# Shaping a nanobody against a PID domain-containing protein

The target is a PID domain-containing protein from Rhabditida.

Target sequence, possibly a single domain: MWLIYLQYVGSMEIPRPGTRIEIVAAMRRVRYEFKARGIKKRPVDITVSVDGVKVVLQRKKQKQKGLSWDESKLLVMFHPIYRIFYVSHDSQDLQIFSYIARDGASNTFKCNVFKCSKKVR

Starting nanobody, numbered sequentially along the chain: EVQLVESGGGLVQPGGSLTLSCAASGFTVSSYNMAWYRQAPGKKRELVAAINSDGDKLYMDSVKGRFTISRDNAKNSVYLQMNSLRAEDTAVYYCARFSVGLDGRPSWGQGTLVTVSS

Structure prediction before any mutation:
Amino acid sequence: MWLIYLQYVGSMEIPRPGTRIEIVAAMRRVRYEFKARGIKKRPVDITVSVDGVKVVLQRKKQKQKGLSWDESKLLVMFHPIYRIFYVSHDSQDLQIFSYIARDGASNTFKCNVFKCSKKVR
Amino acid sequence: EVQLVESGGGLVQPGGSLTLSCAASGFTVSSYNMAWYRQAPGKKRELVAAINSDGDKLYMDSVKGRFTISRDNAKNSVYLQMNSLRAEDTAVYYCARFSVGLDGRPSWGQGTLVTVSS
């Protein structure tokens, strides 16, 4: 099981990608559109395990007033491994990666884009 | 207006069963990630089970094999079947809807109390 600290950029429904070029274009479109809409990136933890990919919100401390509990691990999304179609990074920005998951109900795909917030060796 | 109304909580003996219901209005449950969380006295609210829009299910390790999350799209409802209940399952159970990619704020119900005691 691996825990990775990242920023969630956004997600976008896409047509079935046929090439790596299409995937990179989708990743860049997600980044552009979410930035243009003023949507801030959210710090998240990604857990990769036998159960699949689980993405939880990293909650900052000091939010205890007005809240009766600590929700440092609010669920953002999860996908079992068999739904993960592709994992890619942007060769022109190595901090950016995505995984593409198949929507079983609608026969569509979602591109889920993340940015690594620190350099990893 | 988004509303989540939990029901089905109560007092039950160890080894017993309960079915929790979450009736949703203002949105379609099949279009969102839905989850059950619980909060025991003095503890942080924790994820119990989740069902995503594709019907994939996720459970915390301590409830695997005992609890089942399900969804009835015709009734716009989410359920938690709890079997083989233990004292440590005593908590207020909350239904939650998660929004991805926007403001990231979940919608919560008011909660339903489950007490497992002899």

Every structure and outcome here comes from computational prediction and scoring of the interface, not from measurement.

## CDR2 and the middle of CDR3

The first candidate, p.Asn52Leu, ranks worse than the starting design. In the binder's CDR2, Asn52 rests against target Phe78 and hydrogen-bonds to its backbone. Leucine is similar in size, but its side chain cannot make that bond, which may be why the prediction finds no reliable placement for this binder.

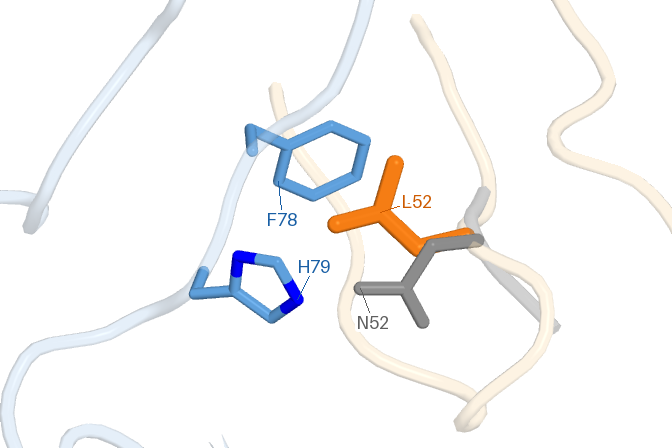
The p.Asn52Leu variant laid onto the earlier pose near target Phe78 and His79, with the old side chain gray, the new one orange and target residues blue. Here and below, any dashes link polar atoms that lie close in one sampled model; some don't hold up in repeat predictions, and the text doesn't count them.

With p.Val100Ile + p.Leu102Tyr in CDR3, computed binding goes up, and this candidate becomes the incumbent, the design that further substitutions build on. Val100 lies against target Tyr8, Val76 and Met77, whereas Ile100 only grazes Val76. Position 102 trades faint contacts for packing against target Ile39 and a backbone hydrogen bond to Arg42. That looks like the likelier source of the gain, though neither substitution is tested alone.

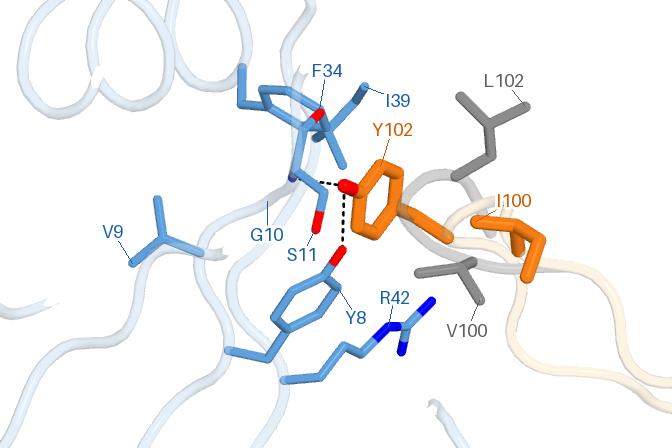
Substitutions p.Val100Ile + p.Leu102Tyr near target Tyr8, Phe34, Ile39 and Arg42.

The combination p.Asn33Trp + p.Ile51Met + p.Asn52Ile comes out far behind in the prediction. It removes two hydrogen bonds to the target backbone, from CDR1's Asn33 to Val76 and from Asn52 to Phe78, while binder Ile51 has little contact to lose. No dependable pose emerges, so the lost bonds and tryptophan's bulk are only suspects.

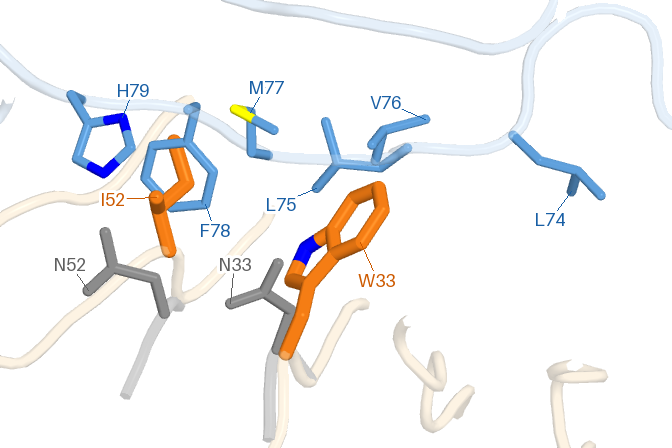
Substitutions p.Asn33Trp + p.Asn52Ile laid onto the earlier pose beside target Leu74 through His79.

Next, p.Asn52Ser + p.Ile100Phe ranks far worse than the incumbent. Serine may be too short to reach the backbone of target Phe78 as asparagine does, and phenylalanine adds a ring where isoleucine just brushes target Val76. The complex is too uncertain to separate these effects.

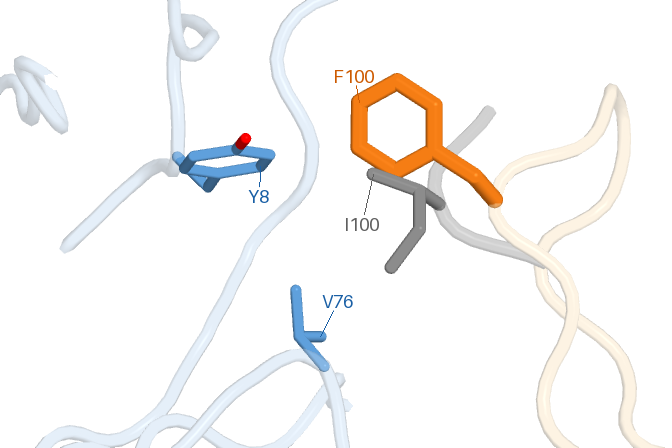
Substitution p.Ile100Phe with target Tyr8 and Val76.

## Along the target's Leu74 to Arg83 stretch

Candidate p.Lys57Leu + p.Phe98Ser + p.Pro106Thr is superior by the score, and all three substitutions carry forward. In CDR3, Phe98's packing against target Leu74 and Leu75 gives way to a hydrogen bond from Ser98 to the Leu75 backbone. Thr106 meets target Leu74 more lightly than proline, and CDR2 position 57 still hardly reaches target Phe78. Binder Tyr102 and Gly104 also gain backbone hydrogen bonds to target Arg37 and Arg42, respectively, suggesting that the loop settles differently.

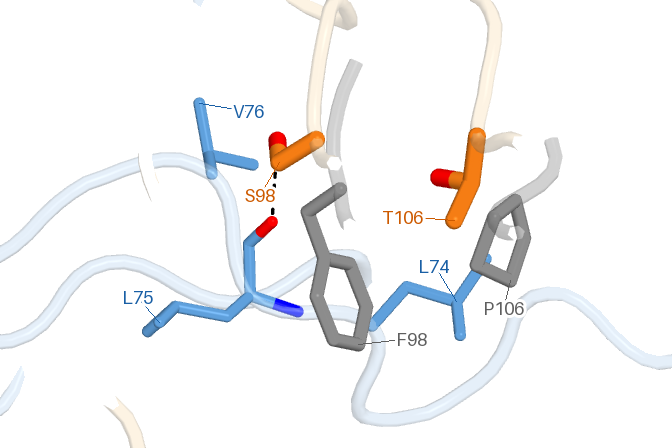
Substitutions p.Phe98Ser + p.Pro106Thr beside target Leu74, Leu75 and Val76.

Computed binding goes down sharply with p.Asp56Pro + p.Leu58Ile + p.Ile100Trp. In the incumbent's CDR2, Asp56 hydrogen-bonds to target Tyr82 and forms a salt bridge with Arg83, and proline can do neither. Binder Leu58 covers target Lys54, Leu75 and Phe78, and Ile100 now sits against target Leu57 and Val76. What replaces these contacts cannot be modelled reliably.

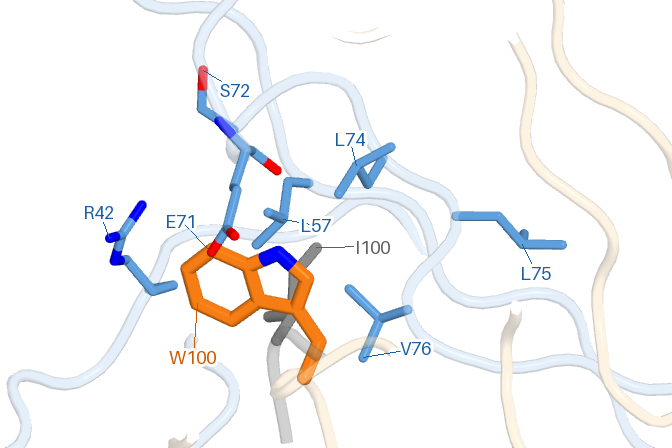
Substitution p.Ile100Trp among target Arg42, Leu57, Leu74 and Val76.

On its own, p.Asn52Tyr is far inferior by the score, and the binder has no convincing placement. Like leucine, tyrosine removes the small amide that bonds to the backbone of target Phe78. Its hydroxyl probably sits too far out to stand in.

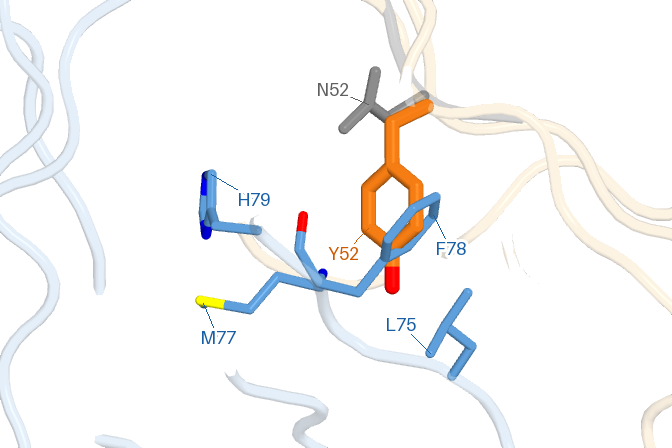
Substitution p.Asn52Tyr laid onto the earlier pose near target Met77, Phe78 and His79.

The pair p.Asn33Leu + p.Ser99Glu comes out ahead in the prediction and becomes the incumbent. Binder position 33 gives up its hydrogen bond to the target's Val76 backbone and instead lies along Leu75, Val76, Met77 and Phe78, while CDR3's Glu99 gains only a glancing contact with Val76. Covering this hydrophobic stretch plausibly outweighs the losses, which include the salt bridge from binder Asp54 to target Arg83.

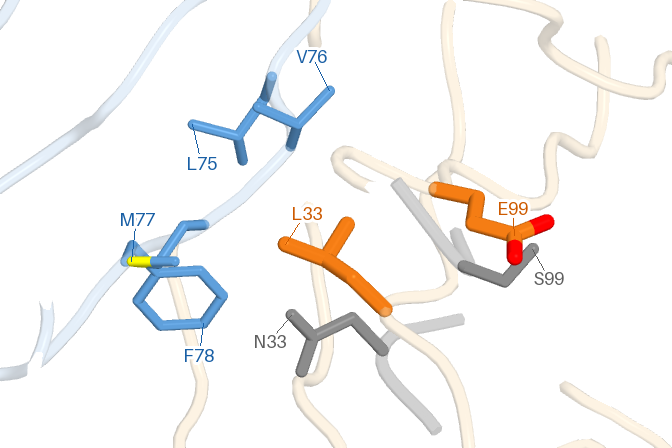
Substitutions p.Asn33Leu + p.Ser99Glu along target Leu75 through Phe78.

With p.Asp56Tyr + p.Ser98Thr, the design ranks far worse. Tyrosine removes the charge that pairs with target Arg83, and threonine adds a methyl group beside the hydroxyl that bonds to the target's Leu75 backbone. Either could hurt, and the pose is too doubtful to say which.

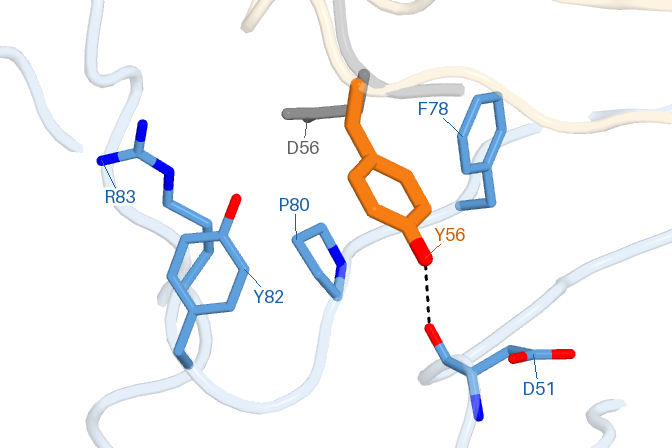
Substitution p.Asp56Tyr near target Phe78, Pro80, Tyr82 and Arg83.

The prediction puts p.Leu58Asp + p.Asp103Asn + p.Thr106Glu far behind, without a trustworthy pose. Binder Asp103 only skims target Arg42, but Leu58 contacts target Lys54 and Phe78, and Thr106 now leans on target Leu74. Carboxylates are costly to pull out of water, so they may suit these largely nonpolar contacts poorly.

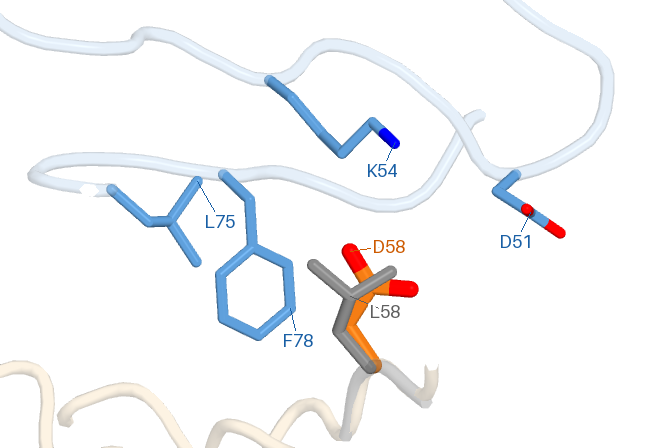
Substitution p.Leu58Asp laid onto the earlier pose near target Asp51, Lys54, Leu75 and Phe78.

Candidate p.Leu33Met ranks about level with the incumbent, so leucine stays. Methionine covers the same target stretch from Leu75 to Phe78, although binder Ser98 and Thr106 lose their packing against target Val76 and Leu74. The site seems to accept either medium-sized hydrophobic side chain.

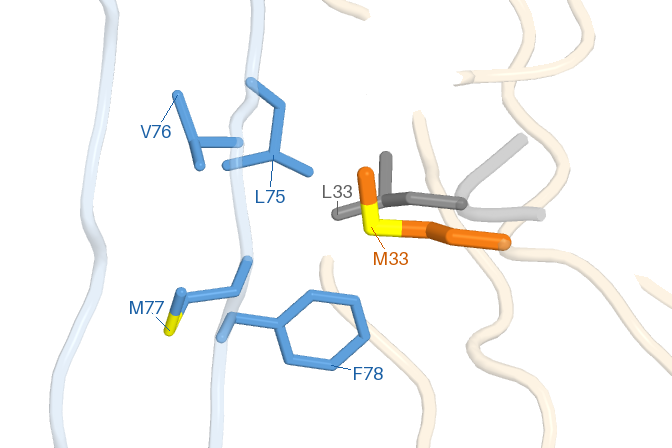
Substitution p.Leu33Met beside target Leu75, Val76, Met77 and Phe78.

For p.Leu33Asn + p.Asp56Phe + p.Leu58Phe, computed binding falls steeply. The binder gives up both the hydrophobic Leu33 and Asp56's polar links to target Tyr82 and Arg83, while position 58 grows bulkier beside target Phe78. With no settled pose, the blame cannot be divided.

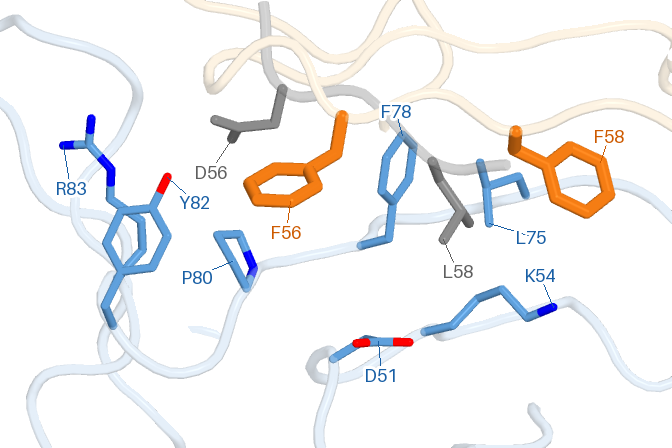
Substitutions p.Asp56Phe + p.Leu58Phe near target Lys54, Phe78, Tyr82 and Arg83.

## CDR3 and the surface around target Arg42

The single substitution p.Gly104Thr ranks better and is kept. Binder Gly104 offers a backbone hydrogen bond to target Arg59, whereas threonine hydrogen-bonds to target Arg42 and nestles against both Arg42 and Leu57. Its hydroxyl and methyl groups appear well matched to this partly polar, partly greasy spot. Binder Tyr102 also gains packing against target Arg37.

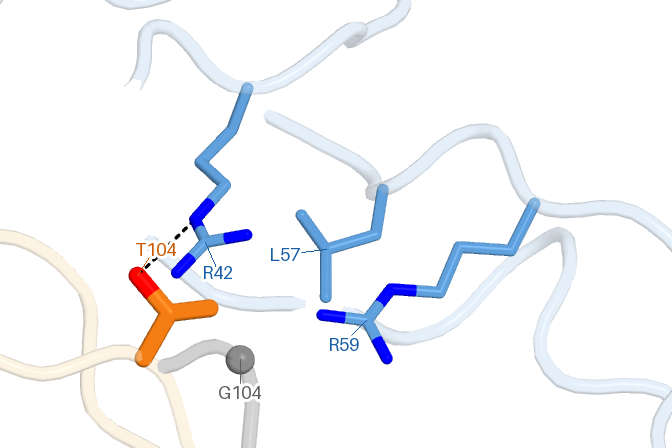
Substitution p.Gly104Thr, with the old binder laid onto the new pose, near target Arg42, Leu57 and Arg59.

Candidate p.Ser98Lys + p.Tyr102Asp is inferior by the score. Tyr102 hydrogen-bonds to target Glu33 and lies against Phe34, Arg37 and Ile39, while the short aspartate holds no lasting contact. Lys98 still meets target Val76 but lacks serine's bond to the Leu75 backbone, and binder Leu33 loses some packing too. Both substitutions probably contribute.

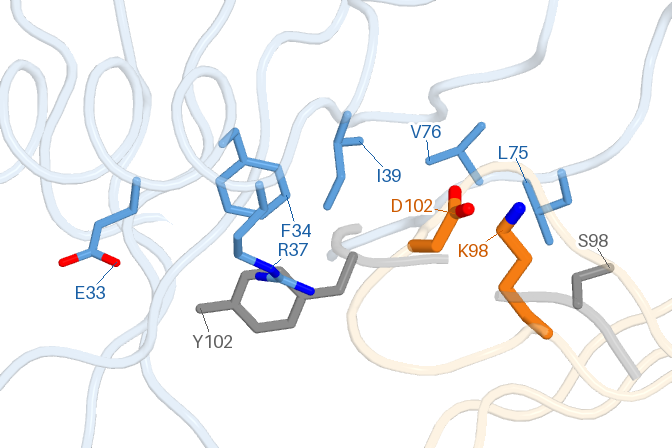
Substitutions p.Ser98Lys + p.Tyr102Asp with target Glu33, Phe34, Arg37, Ile39, Leu75 and Val76.

The set p.Leu58Phe + p.Gly101Val + p.Tyr102Leu ranks far worse. Leu102 makes only a backbone hydrogen bond to target Arg42, in place of tyrosine's broad contact with the target helix. Phe58 misses target Leu75, Val101 stays peripheral, and binder Thr104 loses its packing. Together, these changes suggest a loosened CDR3.

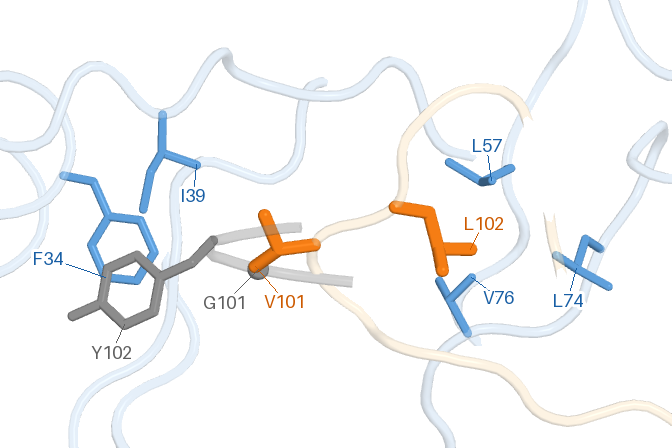
Substitutions p.Gly101Val + p.Tyr102Leu, with the old binder laid onto the new pose, near target Phe34, Ile39 and Leu57.

Computed binding drops a long way with p.Asp56Ala + p.Ile100Pro + p.Gly101Asp. Ala56 still touches target Phe78 and Pro80 but cannot bond to Tyr82 or Arg83, although binder Asp54 picks up a salt bridge to the latter. Pro100 draws back from target Tyr8 and Val76, Asp101 makes only faint contacts, and Tyr102 loses packing against target Arg37 and Ile39. The damage seems spread across both loops.

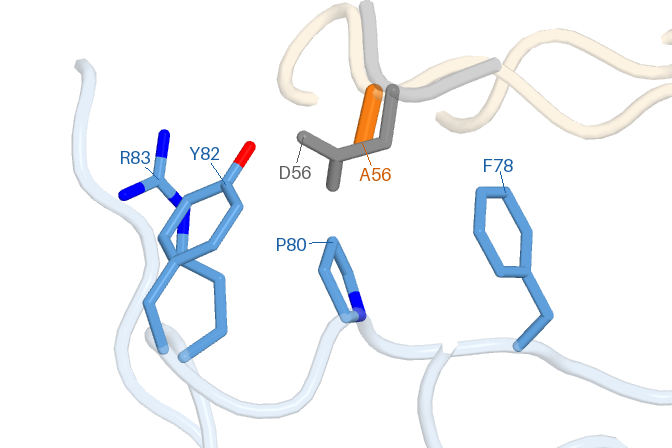
Substitution p.Asp56Ala beside target Phe78, Pro80, Tyr82 and Arg83.

The pair p.Ile100Val + p.Thr104Asp lands far behind in the prediction. Yet valine keeps the contacts with target Tyr8 and Val76, and aspartate keeps those with target Arg42 and Leu57 while forming a salt bridge to Arg42. Binder Tyr102 loses its hold on target Ile39, but the contacts do not explain so large a drop.

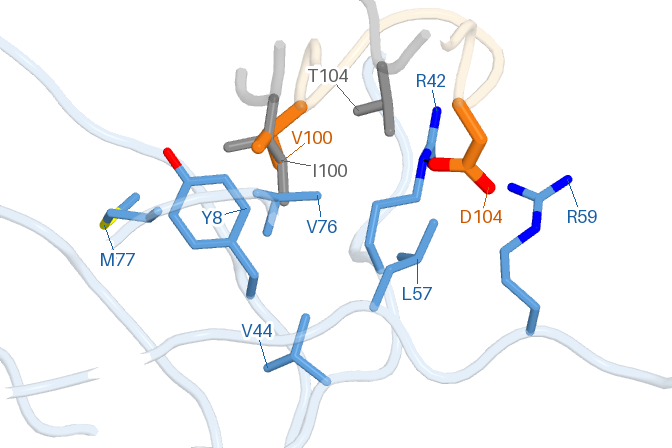
Substitutions p.Ile100Val + p.Thr104Asp among target Tyr8, Arg42, Leu57 and Val76.

By the score, p.Leu58His + p.Ile100Trp is far inferior. Trp100 gains a hydrogen bond to the target's Val76 backbone but leaves Tyr8, and His58 no longer reaches target Leu75. Binder Leu33 and Thr104 also lose packing against target Val76 and Leu57, respectively, perhaps because the large ring displaces its neighbours.

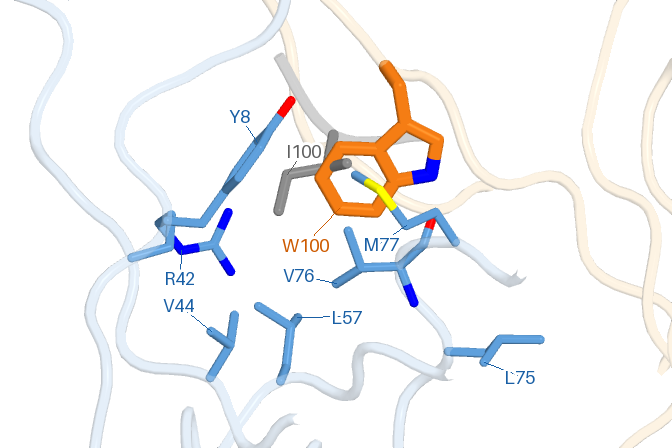
Substitution p.Ile100Trp near target Tyr8, Leu57, Val76 and Met77.

## The whole interface

The best design overall is the incumbent formed by p.Gly104Thr. It ranks far better than the start, with a moderately confident predicted interface, and carries p.Asn33Leu + p.Lys57Leu + p.Phe98Ser + p.Ser99Glu + p.Val100Ile + p.Leu102Tyr + p.Gly104Thr + p.Pro106Thr.

Its sequence: EVQLVESGGGLVQPGGSLTLSCAASGFTVSSYLMAWYRQAPGKKRELVAAINSDGDLLYMDSVKGRFTISRDNAKNSVYLQMNSLRAEDTAVYYCARSEIGYDTRTSWGQGTLVTVSS

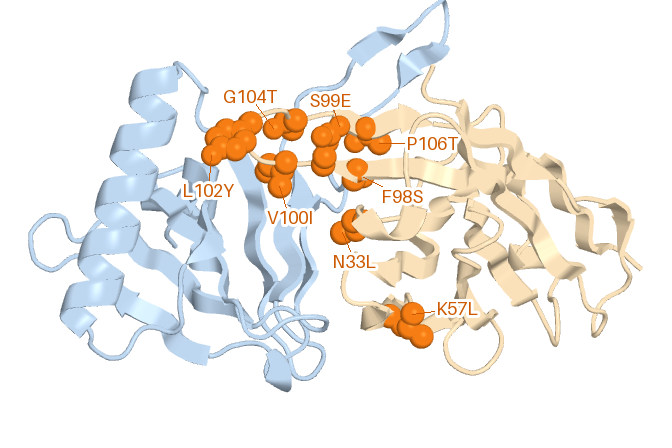
The whole final complex, with the target pale blue, the binder pale orange and side chains that differ from the start as orange spheres.

The predictions favor a binder that covers the target's Leu74 to Phe78 stretch while hydrogen-bonding to its backbone. Leucine or methionine at binder position 33 and leucine at 58 supply cover, while Asn52, Ser98 and framework Tyr37 supply the bonds. Nearby, they favor keeping Asp56, which pairs with target Tyr82 and Arg83.

In CDR3, the favored side chains are a medium aliphatic one at 100, tyrosine at 102 against the target helix, and threonine at 104 against target Arg42 and Leu57. The evidence is cleanest at binder positions 33, 52 and 104, where single substitutions isolate the effect, and the other preferences are inferred from combinations.

The predictions argue against replacing Asn52 and, more tentatively, against removing the charge at 56, swapping out Leu58 or Tyr102, or putting an aromatic ring or proline at 100. They also give little reason to chase a new salt bridge or hydrogen bond when the surrounding packing slips.